Student: The target is a PepSY domain-containing protein from Flavobacteriales, and the binder is a 65-residue minibinder.
Target sequence: MTTEKFDITTFEKNKVNGECNYILEDGTKIKQFSTNEYYIEIITPPKPALFERYKKFYKTGELYLFFIIFPNDFIKLRKEYDKTGKLIEEIDYDKPFKFTFEQLLDLIKKEKDTIDLFDKHTIISRGVIEQDTVWEIVYRKTYGRRERIIVDGITGEILKRNYYLHLDN
Starting binder sequence: MKFADLSEEEREEIERDAKKALEKYGYPPEDADITEVEEVEEDGETYLDVDFRAHGQKFRFRRKR

Computed backbone of the complex, before any changes:
Amino acid sequence: MTTEKFDITTFEKNKVNGECNYILEDGTKIKQFSTNEYYIEIITPPKPALFERYKKFYKTGELYLFFIIFPNDFIKLRKEYDKTGKLIEEIDYDKPFKFTFEQLLDLIKKEKDTIDLFDKHTIISRGVIEQDTVWEIVYRKTYGRRERIIVDGITGEILKRNYYLHLDN
Amino acid sequence: MKFADLSEEEREEIERDAKKALEKYGYPPEDADITEVEEVEEDGETYLDVDFRAHGQKFRFRRKR
């Protein structure tokens, strides 16, 4: 159950070029904007936090969708609500991955290369490849070169290491 | 090869298979974003390896051509 509402009046009053952008006292960034169908709110805690909260609200103000995301890479959690505030669907995207994100971070720390989780070229993704549940780590080693590590999502075993050349610009 | 270059029938089959894969893994149905299709020959058989994204995840499956 949620009673959360988007503060439409404040948003419409304060928006600049269709957006509101705030920084809270603790450094948390709030970004708000609208589409034709929804109001959107993105909550980004300060470093070293790695996950954002992403919220969609109906145009009448009720919470519709809530996500916890690793920016531009993967989703941890999805919750969907009806207009009365009742939770009607919840997906825990972490559940299939017995080798957890926290364990993956430990693996990353042991790597010879320094892998910066806040670098825009660092991509952590996951899913199912040829029936294997896997994590994928891509990072920039040098200009024009991206390293790729595939990790078993159940055991944490490194399944593959390779690289590819990346066209800059 | 590009997904868009496949016949309409084959594209529809691939999209259907992608939705079946999502169901197999326990996810609600969602339109799959087909990102890559690769033809592979193995043991005298021709297959397509299909990459798609859905639910903020990467998937790959093989289907017989």
Every structure and every binding effect we discuss is computed, not measured in a laboratory.

Student: The first step is Y27M. Y27 sits in a binder loop, against the target's Y93. What's the predicted binding outcome of this substitution?

Tutor: A reduction, so the starting design remains the baseline. In the model, M27 has no lasting contact with the target. Probably the loss of an aromatic ring beside Y93 matters here.

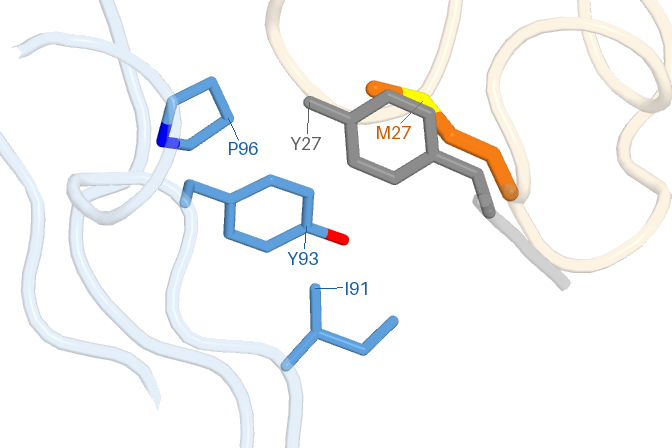
Y27M in close-up, with the old side chain in gray, the new one in orange and the target's I91, Y93 and P96 in blue. Only one of the repeated predictions is pictured each time, with dashes for its possible hydrogen bonds; the text goes by what most predictions agree on, which may be fewer bonds.

Student: Next is Q57M. Q57 lies on the binder's strand 3 and touches only the target's G127. True or false: Q57M would boost the binder's predicted affinity for the target?

Tutor: True, predicted affinity goes up, and Q57M joins the baseline. M57 still meets G127 and now also reaches the target's Y93, F97 and R126. A likely reason is that a nonpolar side chain suits this partly aromatic surface better than a polar amide does.

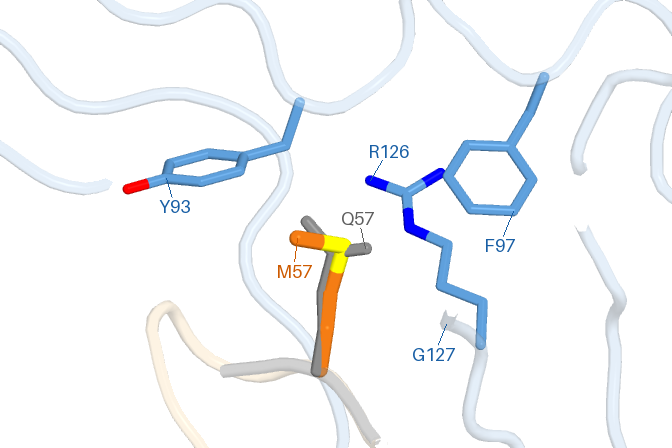
Q57M in close-up, with the target's Y93, F97, R126 and G127.

Student: Now three substitutions arrive together: Y25W, M57L and K58F. Y25, on helix 1, touches the target's V128. M57 has the contacts you just gave. K58, on strand 3, lies against S125, forms a salt bridge with E136, and shares backbone hydrogen bonds with R126 and V128. True or false: compared with the baseline, this set changes predicted binding very little?

Tutor: False; predicted binding improves, and all three are carried forward. W25 touches the target's P96, V128 and T133. L57 keeps F97, R126 and G127 but loses Y93. F58 gives up the salt bridge, keeps the backbone bonds, and spreads over S125, R126, G127, I129, V134 and E136. Elsewhere, Y27 gains I91, and R62's backbone gains a hydrogen bond to E130. The larger nonpolar surface may explain the gain, but nothing here separates the three contributions.

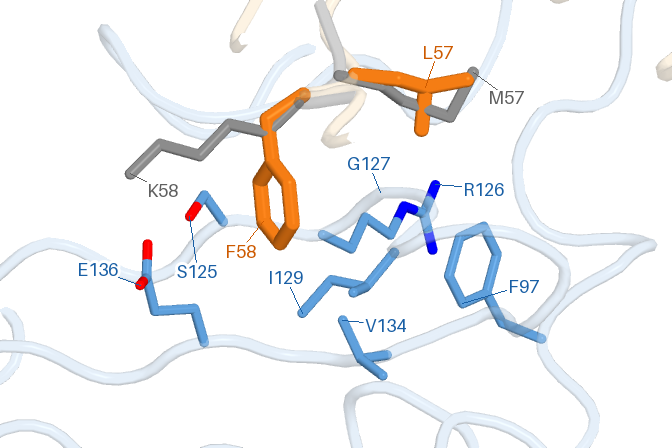
K58F and M57L in close-up, with the target's F97, S125, R126, G127, I129, V134 and E136.

Student: The next step also changes three neighbors on strand 3: L57M, F58L and F59L. L57 and F58 have the contacts just described, and F59 touches the target's V128. What's the predicted binding outcome?

Tutor: A large reduction; the baseline stays. The model finds no dependable placement for this variant, so its new contacts can't be read. Losing two aromatic rings at once may be costly, but the step doesn't show which substitution does the harm.

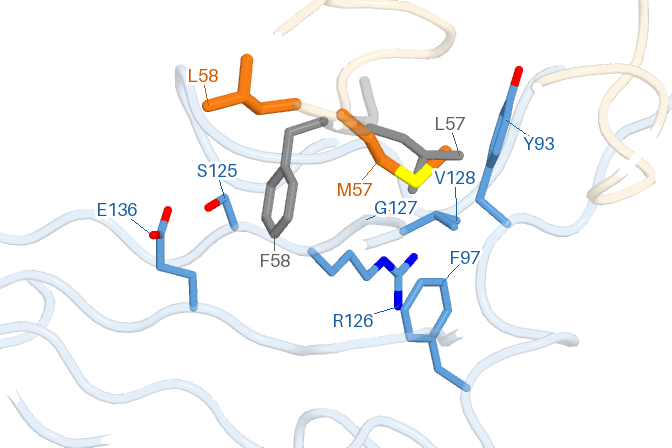
F58L and L57M, with the variant laid onto the earlier design's pose, near the target's Y93, F97, S125, R126, G127, V128 and E136.

Student: Then R53K, F59V and F61I together. R53, on strand 2, only grazes the target's D73; F59 touches V128; F61, on strand 3, just brushes E130. True or false: this set would boost the predicted affinity?

Tutor: False; predicted affinity goes down, by a large margin, and the baseline is unchanged. Again the modelled placement is unreliable. R53K keeps the positive charge, so the two lost phenylalanine rings are the more natural suspects, though that remains a guess.

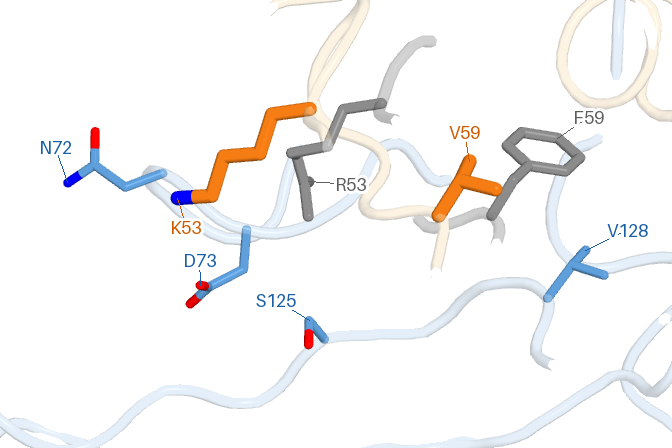
F59V and R53K in close-up, with the target's N72, D73, S125 and V128.

Student: Another trio: Y27V, L57R and F61M. Y27 now touches the target's I91 and Y93, L57 covers F97, R126 and G127, and F61 grazes E130. True or false: compared with the baseline, predicted binding changes very little?

Tutor: False; predicted binding deteriorates badly, and the baseline holds. No trustworthy pose emerges. L57R would put a positive charge near the target's own R126, a plausible problem, but the other two substitutions could share the blame.

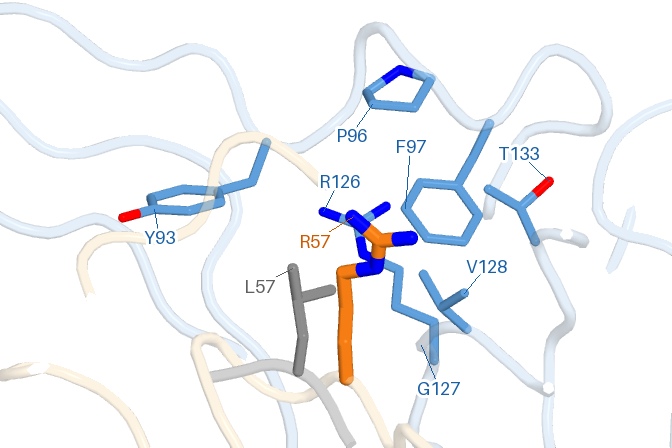
L57R, with the variant laid onto the earlier design's pose, near the target's Y93, P96, F97, R126, G127, V128 and T133.

Student: Now a single substitution, R16K, on helix 1, where R16 has no lasting target contact. What's the predicted binding outcome?

Tutor: No meaningful shift, so the baseline stays as it was. K16 doesn't touch the target either. One positive residue replaces another away from the interface, which fits the flat result.

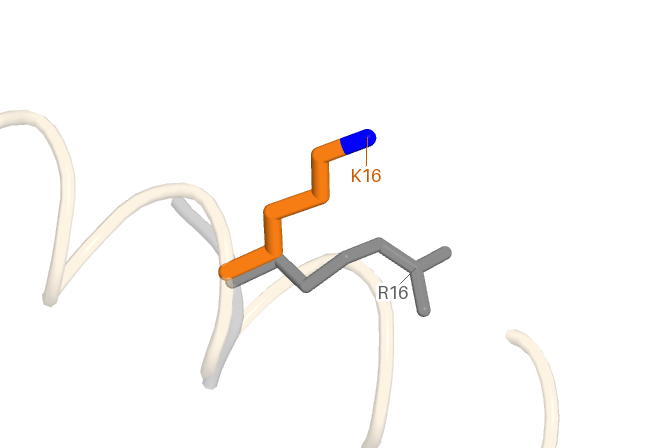
R16K in close-up, with no target residue close enough to be drawn.

Student: Next, R62D. R62 is on strand 3, and its backbone hydrogen-bonds to the target's E130. True or false: R62D would boost predicted affinity?

Tutor: False; predicted affinity goes down sharply, and R62 is kept. The variant has no reliable pose. An acidic side chain near the acidic E130 probably invites repulsion.

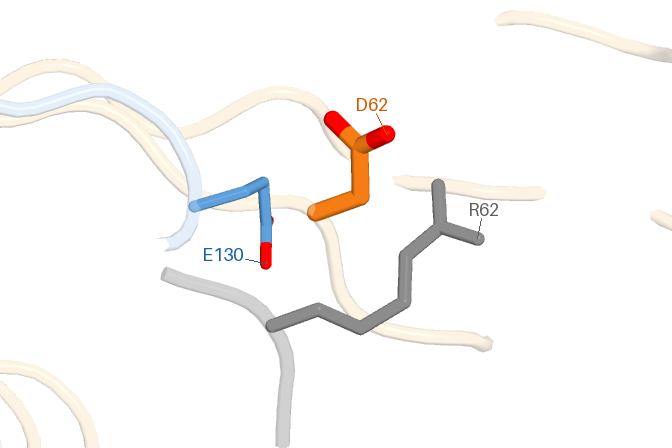
R62D in close-up, with the target's E130.

Student: What about R60K, also on strand 3? R60 shares backbone hydrogen bonds with the target's V128 and E130 and rests against I129. True or false: compared with the baseline, this changes predicted binding very little?

Tutor: True; the baseline keeps R60. K60 preserves all those contacts, though its positive charge sits near the target's R148. With charge and backbone bonding retained, a level result is reasonable.

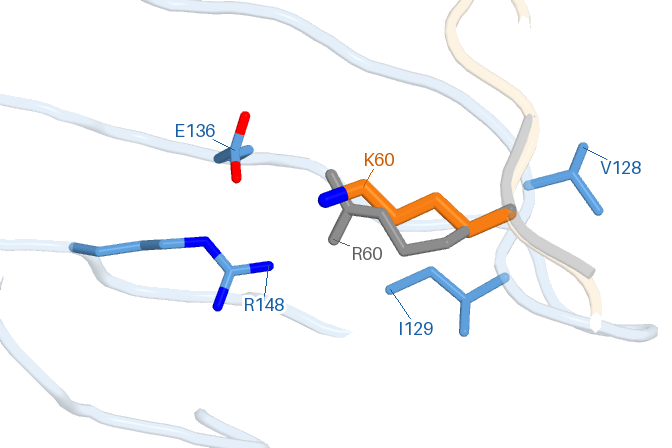
R60K in close-up, with the target's V128, I129, E136 and R148.

Student: L57G strips the side chain from a residue that touches the target's F97, R126 and G127. What's the predicted binding outcome?

Tutor: No meaningful shift, perhaps surprisingly, and L57 stays in the baseline. G57 merely grazes R126. W25 loses T133 but touches E130 and hydrogen-bonds to its backbone, while D49 comes near E130, another acid. Y27 loses I91, and R62 its bond to E130. The new W25 contacts may offset the losses.

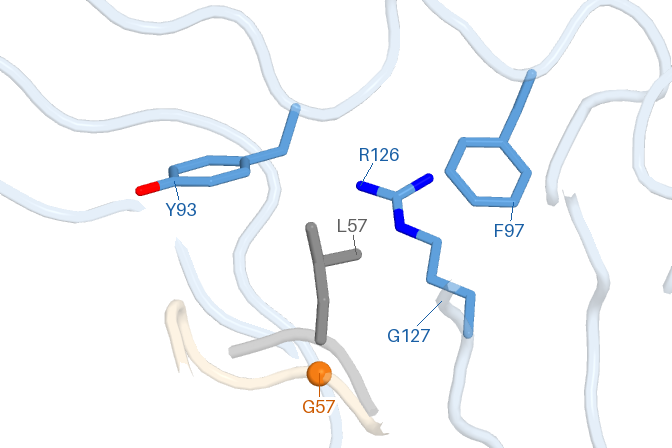
L57G in close-up, with the target's Y93, F97, R126 and G127.

Student: At the same position, L57T swaps leucine for a smaller, more polar residue. True or false: it would boost predicted affinity?

Tutor: False; predicted affinity goes down, and the baseline keeps L57. T57 touches only the target's G127, and Y27 loses I91. Reduced nonpolar contact may contribute, but glycine held level with even less, so size alone can't be the explanation.

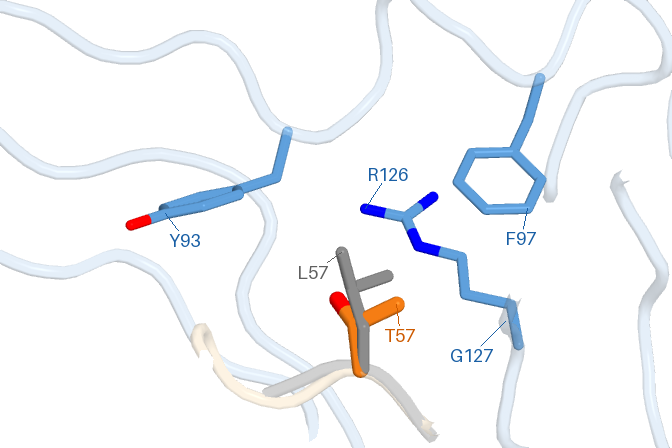
L57T in close-up, with the target's Y93, F97, R126 and G127.

Student: Back to the loop for Y27W. Y27 touches the target's I91 and Y93, and tryptophan is aromatic too. True or false: compared with the baseline, predicted binding changes very little?

Tutor: False; predicted binding deteriorates greatly, so Y27 remains. W27 touches Y93, P96 and V128 but loses I91. The contact list doesn't explain so large a drop; the bulkier ring system may simply fit poorly.

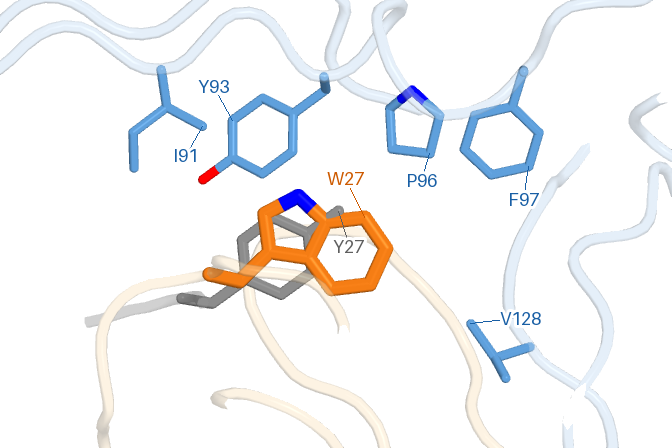
Y27W in close-up, with the target's I91, Y93, P96, F97 and V128.

Student: L57V keeps position 57 nonpolar but shortens the side chain that meets the target's F97, R126 and G127. What's the predicted binding outcome?

Tutor: A large reduction, and the baseline stands. V57 retains only G127; W25 gains Q131, while Y27 loses I91. Being nonpolar is evidently not enough here. The contacts don't show why valine fares worse than threonine or glycine.

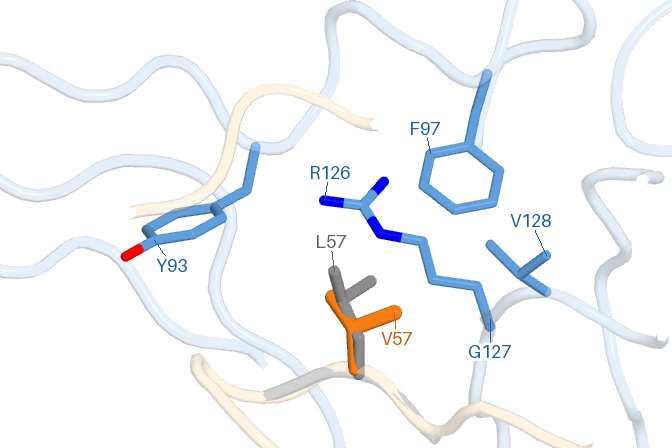
L57V in close-up, with the target's Y93, F97, R126, G127 and V128.

Student: F58P replaces the phenylalanine that covers the target's S125, R126, G127, I129, V134 and E136 and shares backbone hydrogen bonds with R126 and V128. True or false: it would boost predicted affinity?

Tutor: False; predicted affinity goes down heavily, and F58 is kept. The model can't settle the variant's pose. Proline lacks the backbone N–H of other residues and tends to disrupt strands, which likely hurts here.

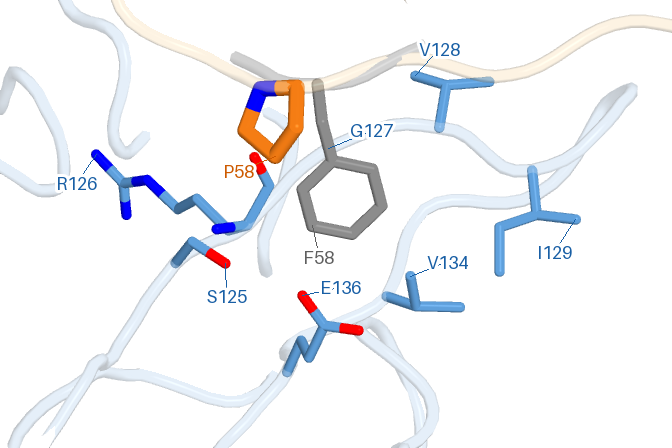
F58P, with the variant laid onto the earlier design's pose, near the target's S125, R126, G127, V128, I129, V134 and E136.

Student: R62E puts the other acidic residue where R62's backbone bonds to the target's E130. True or false: compared with the baseline, predicted binding changes very little?

Tutor: False; predicted binding deteriorates strongly, and the baseline is unchanged. As with R62D, no dependable pose appears. Repulsion between acids remains the likely reason.

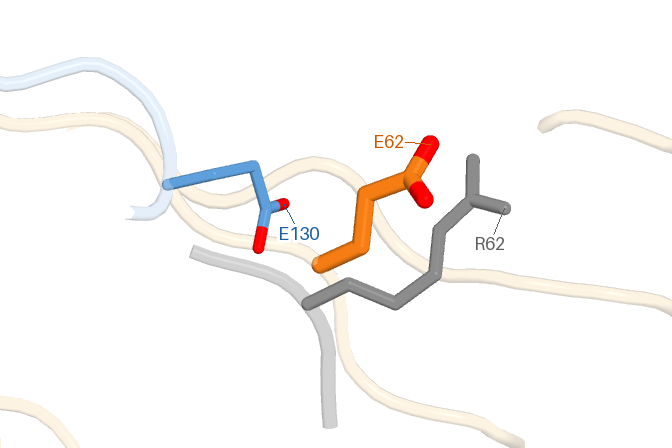
R62E in close-up, with the target's E130.

Student: On helix 1, A21M enlarges a residue that has no lasting target contact. What's the predicted binding outcome?

Tutor: An improvement, and A21M enters the baseline. M21 reaches the target's V128 and E130. The longer nonpolar side chain probably adds useful contact, especially with V128.

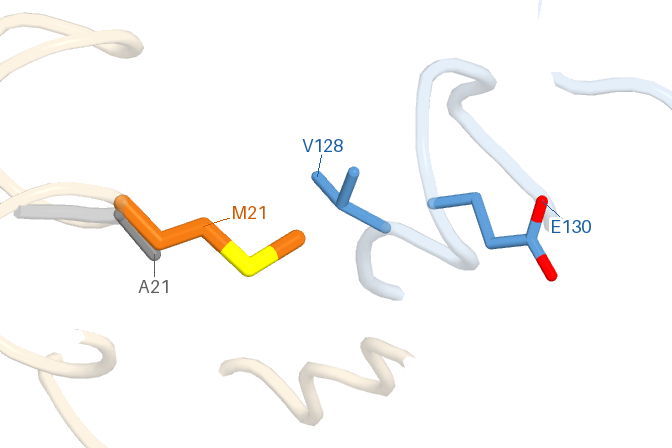
A21M in close-up, with the target's V128 and E130.

Student: Y27D places an acid in the loop where Y27 touches the target's I91 and Y93. True or false: it would boost predicted affinity?

Tutor: False; predicted affinity goes down, and Y27 stays. D27 makes no lasting contact, and its neighbor P28 loses I91. R60 gains a salt bridge with E136, evidently not enough to compensate. A small charged residue likely can't replace the ring's contacts.

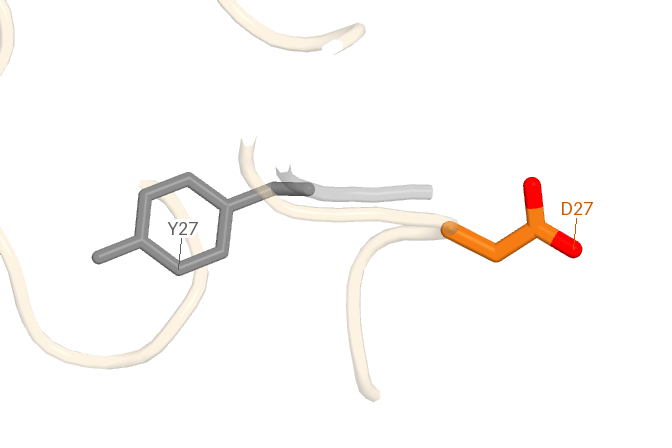
Y27D, with the old binder laid onto the new pose and no target residue close enough to be drawn.

Student: A18S is on helix 1, where A18 has no lasting target contact. True or false: compared with the baseline, predicted binding changes very little?

Tutor: True; the baseline keeps A18. S18 makes no lasting contact either, so a small change away from the interface plausibly goes unnoticed.

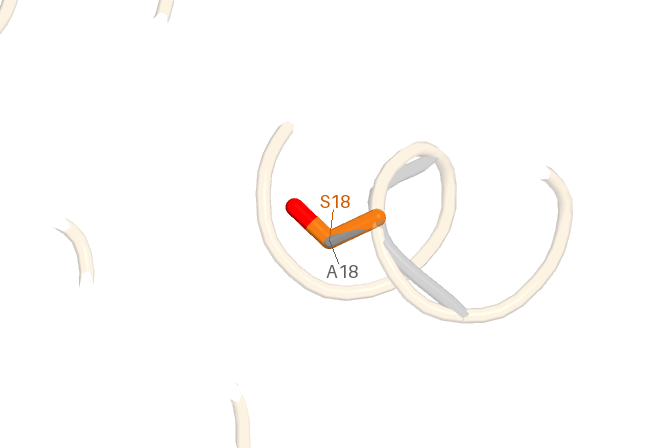
A18S in close-up, with no target residue close enough to be drawn.

Student: Which design comes out best?

Tutor: The baseline carrying A21M, Y25W, Q57L and K58F, predicted to bind far better than the start.
Best binder sequence: MKFADLSEEEREEIERDAKKMLEKWGYPPEDADITEVEEVEEDGETYLDVDFRAHGLFFRFRRKR

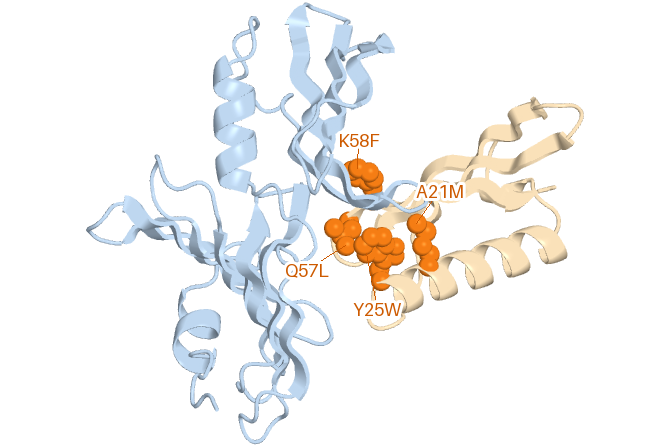
The whole complex, with the target in pale blue, the binder in pale orange and the side chains that differ from the start as orange spheres.

Student: So what does this target want from a binder?

Tutor: The predictions favor nonpolar cover over the target's V128: methionine at 21, and tryptophan at 25, though W25 was only tested in a group. Position 27 favors tyrosine beside I91 and Y93; methionine, tryptophan and aspartate each lower predicted binding.

On strand 3, phenylalanine at 58 offers broad contact plus backbone bonds, though its own share of the gain is unproven; avoid proline there. At 57, leucine is a sound choice and methionine beat glutamine, but valine and threonine do worse while glycine holds level, so no simple size rule applies. Position 60 accepts arginine or lysine. At 62, avoid acids near E130.

Positions 53, 59 and 61 changed only in groups that failed in the predictions, so their individual needs remain open.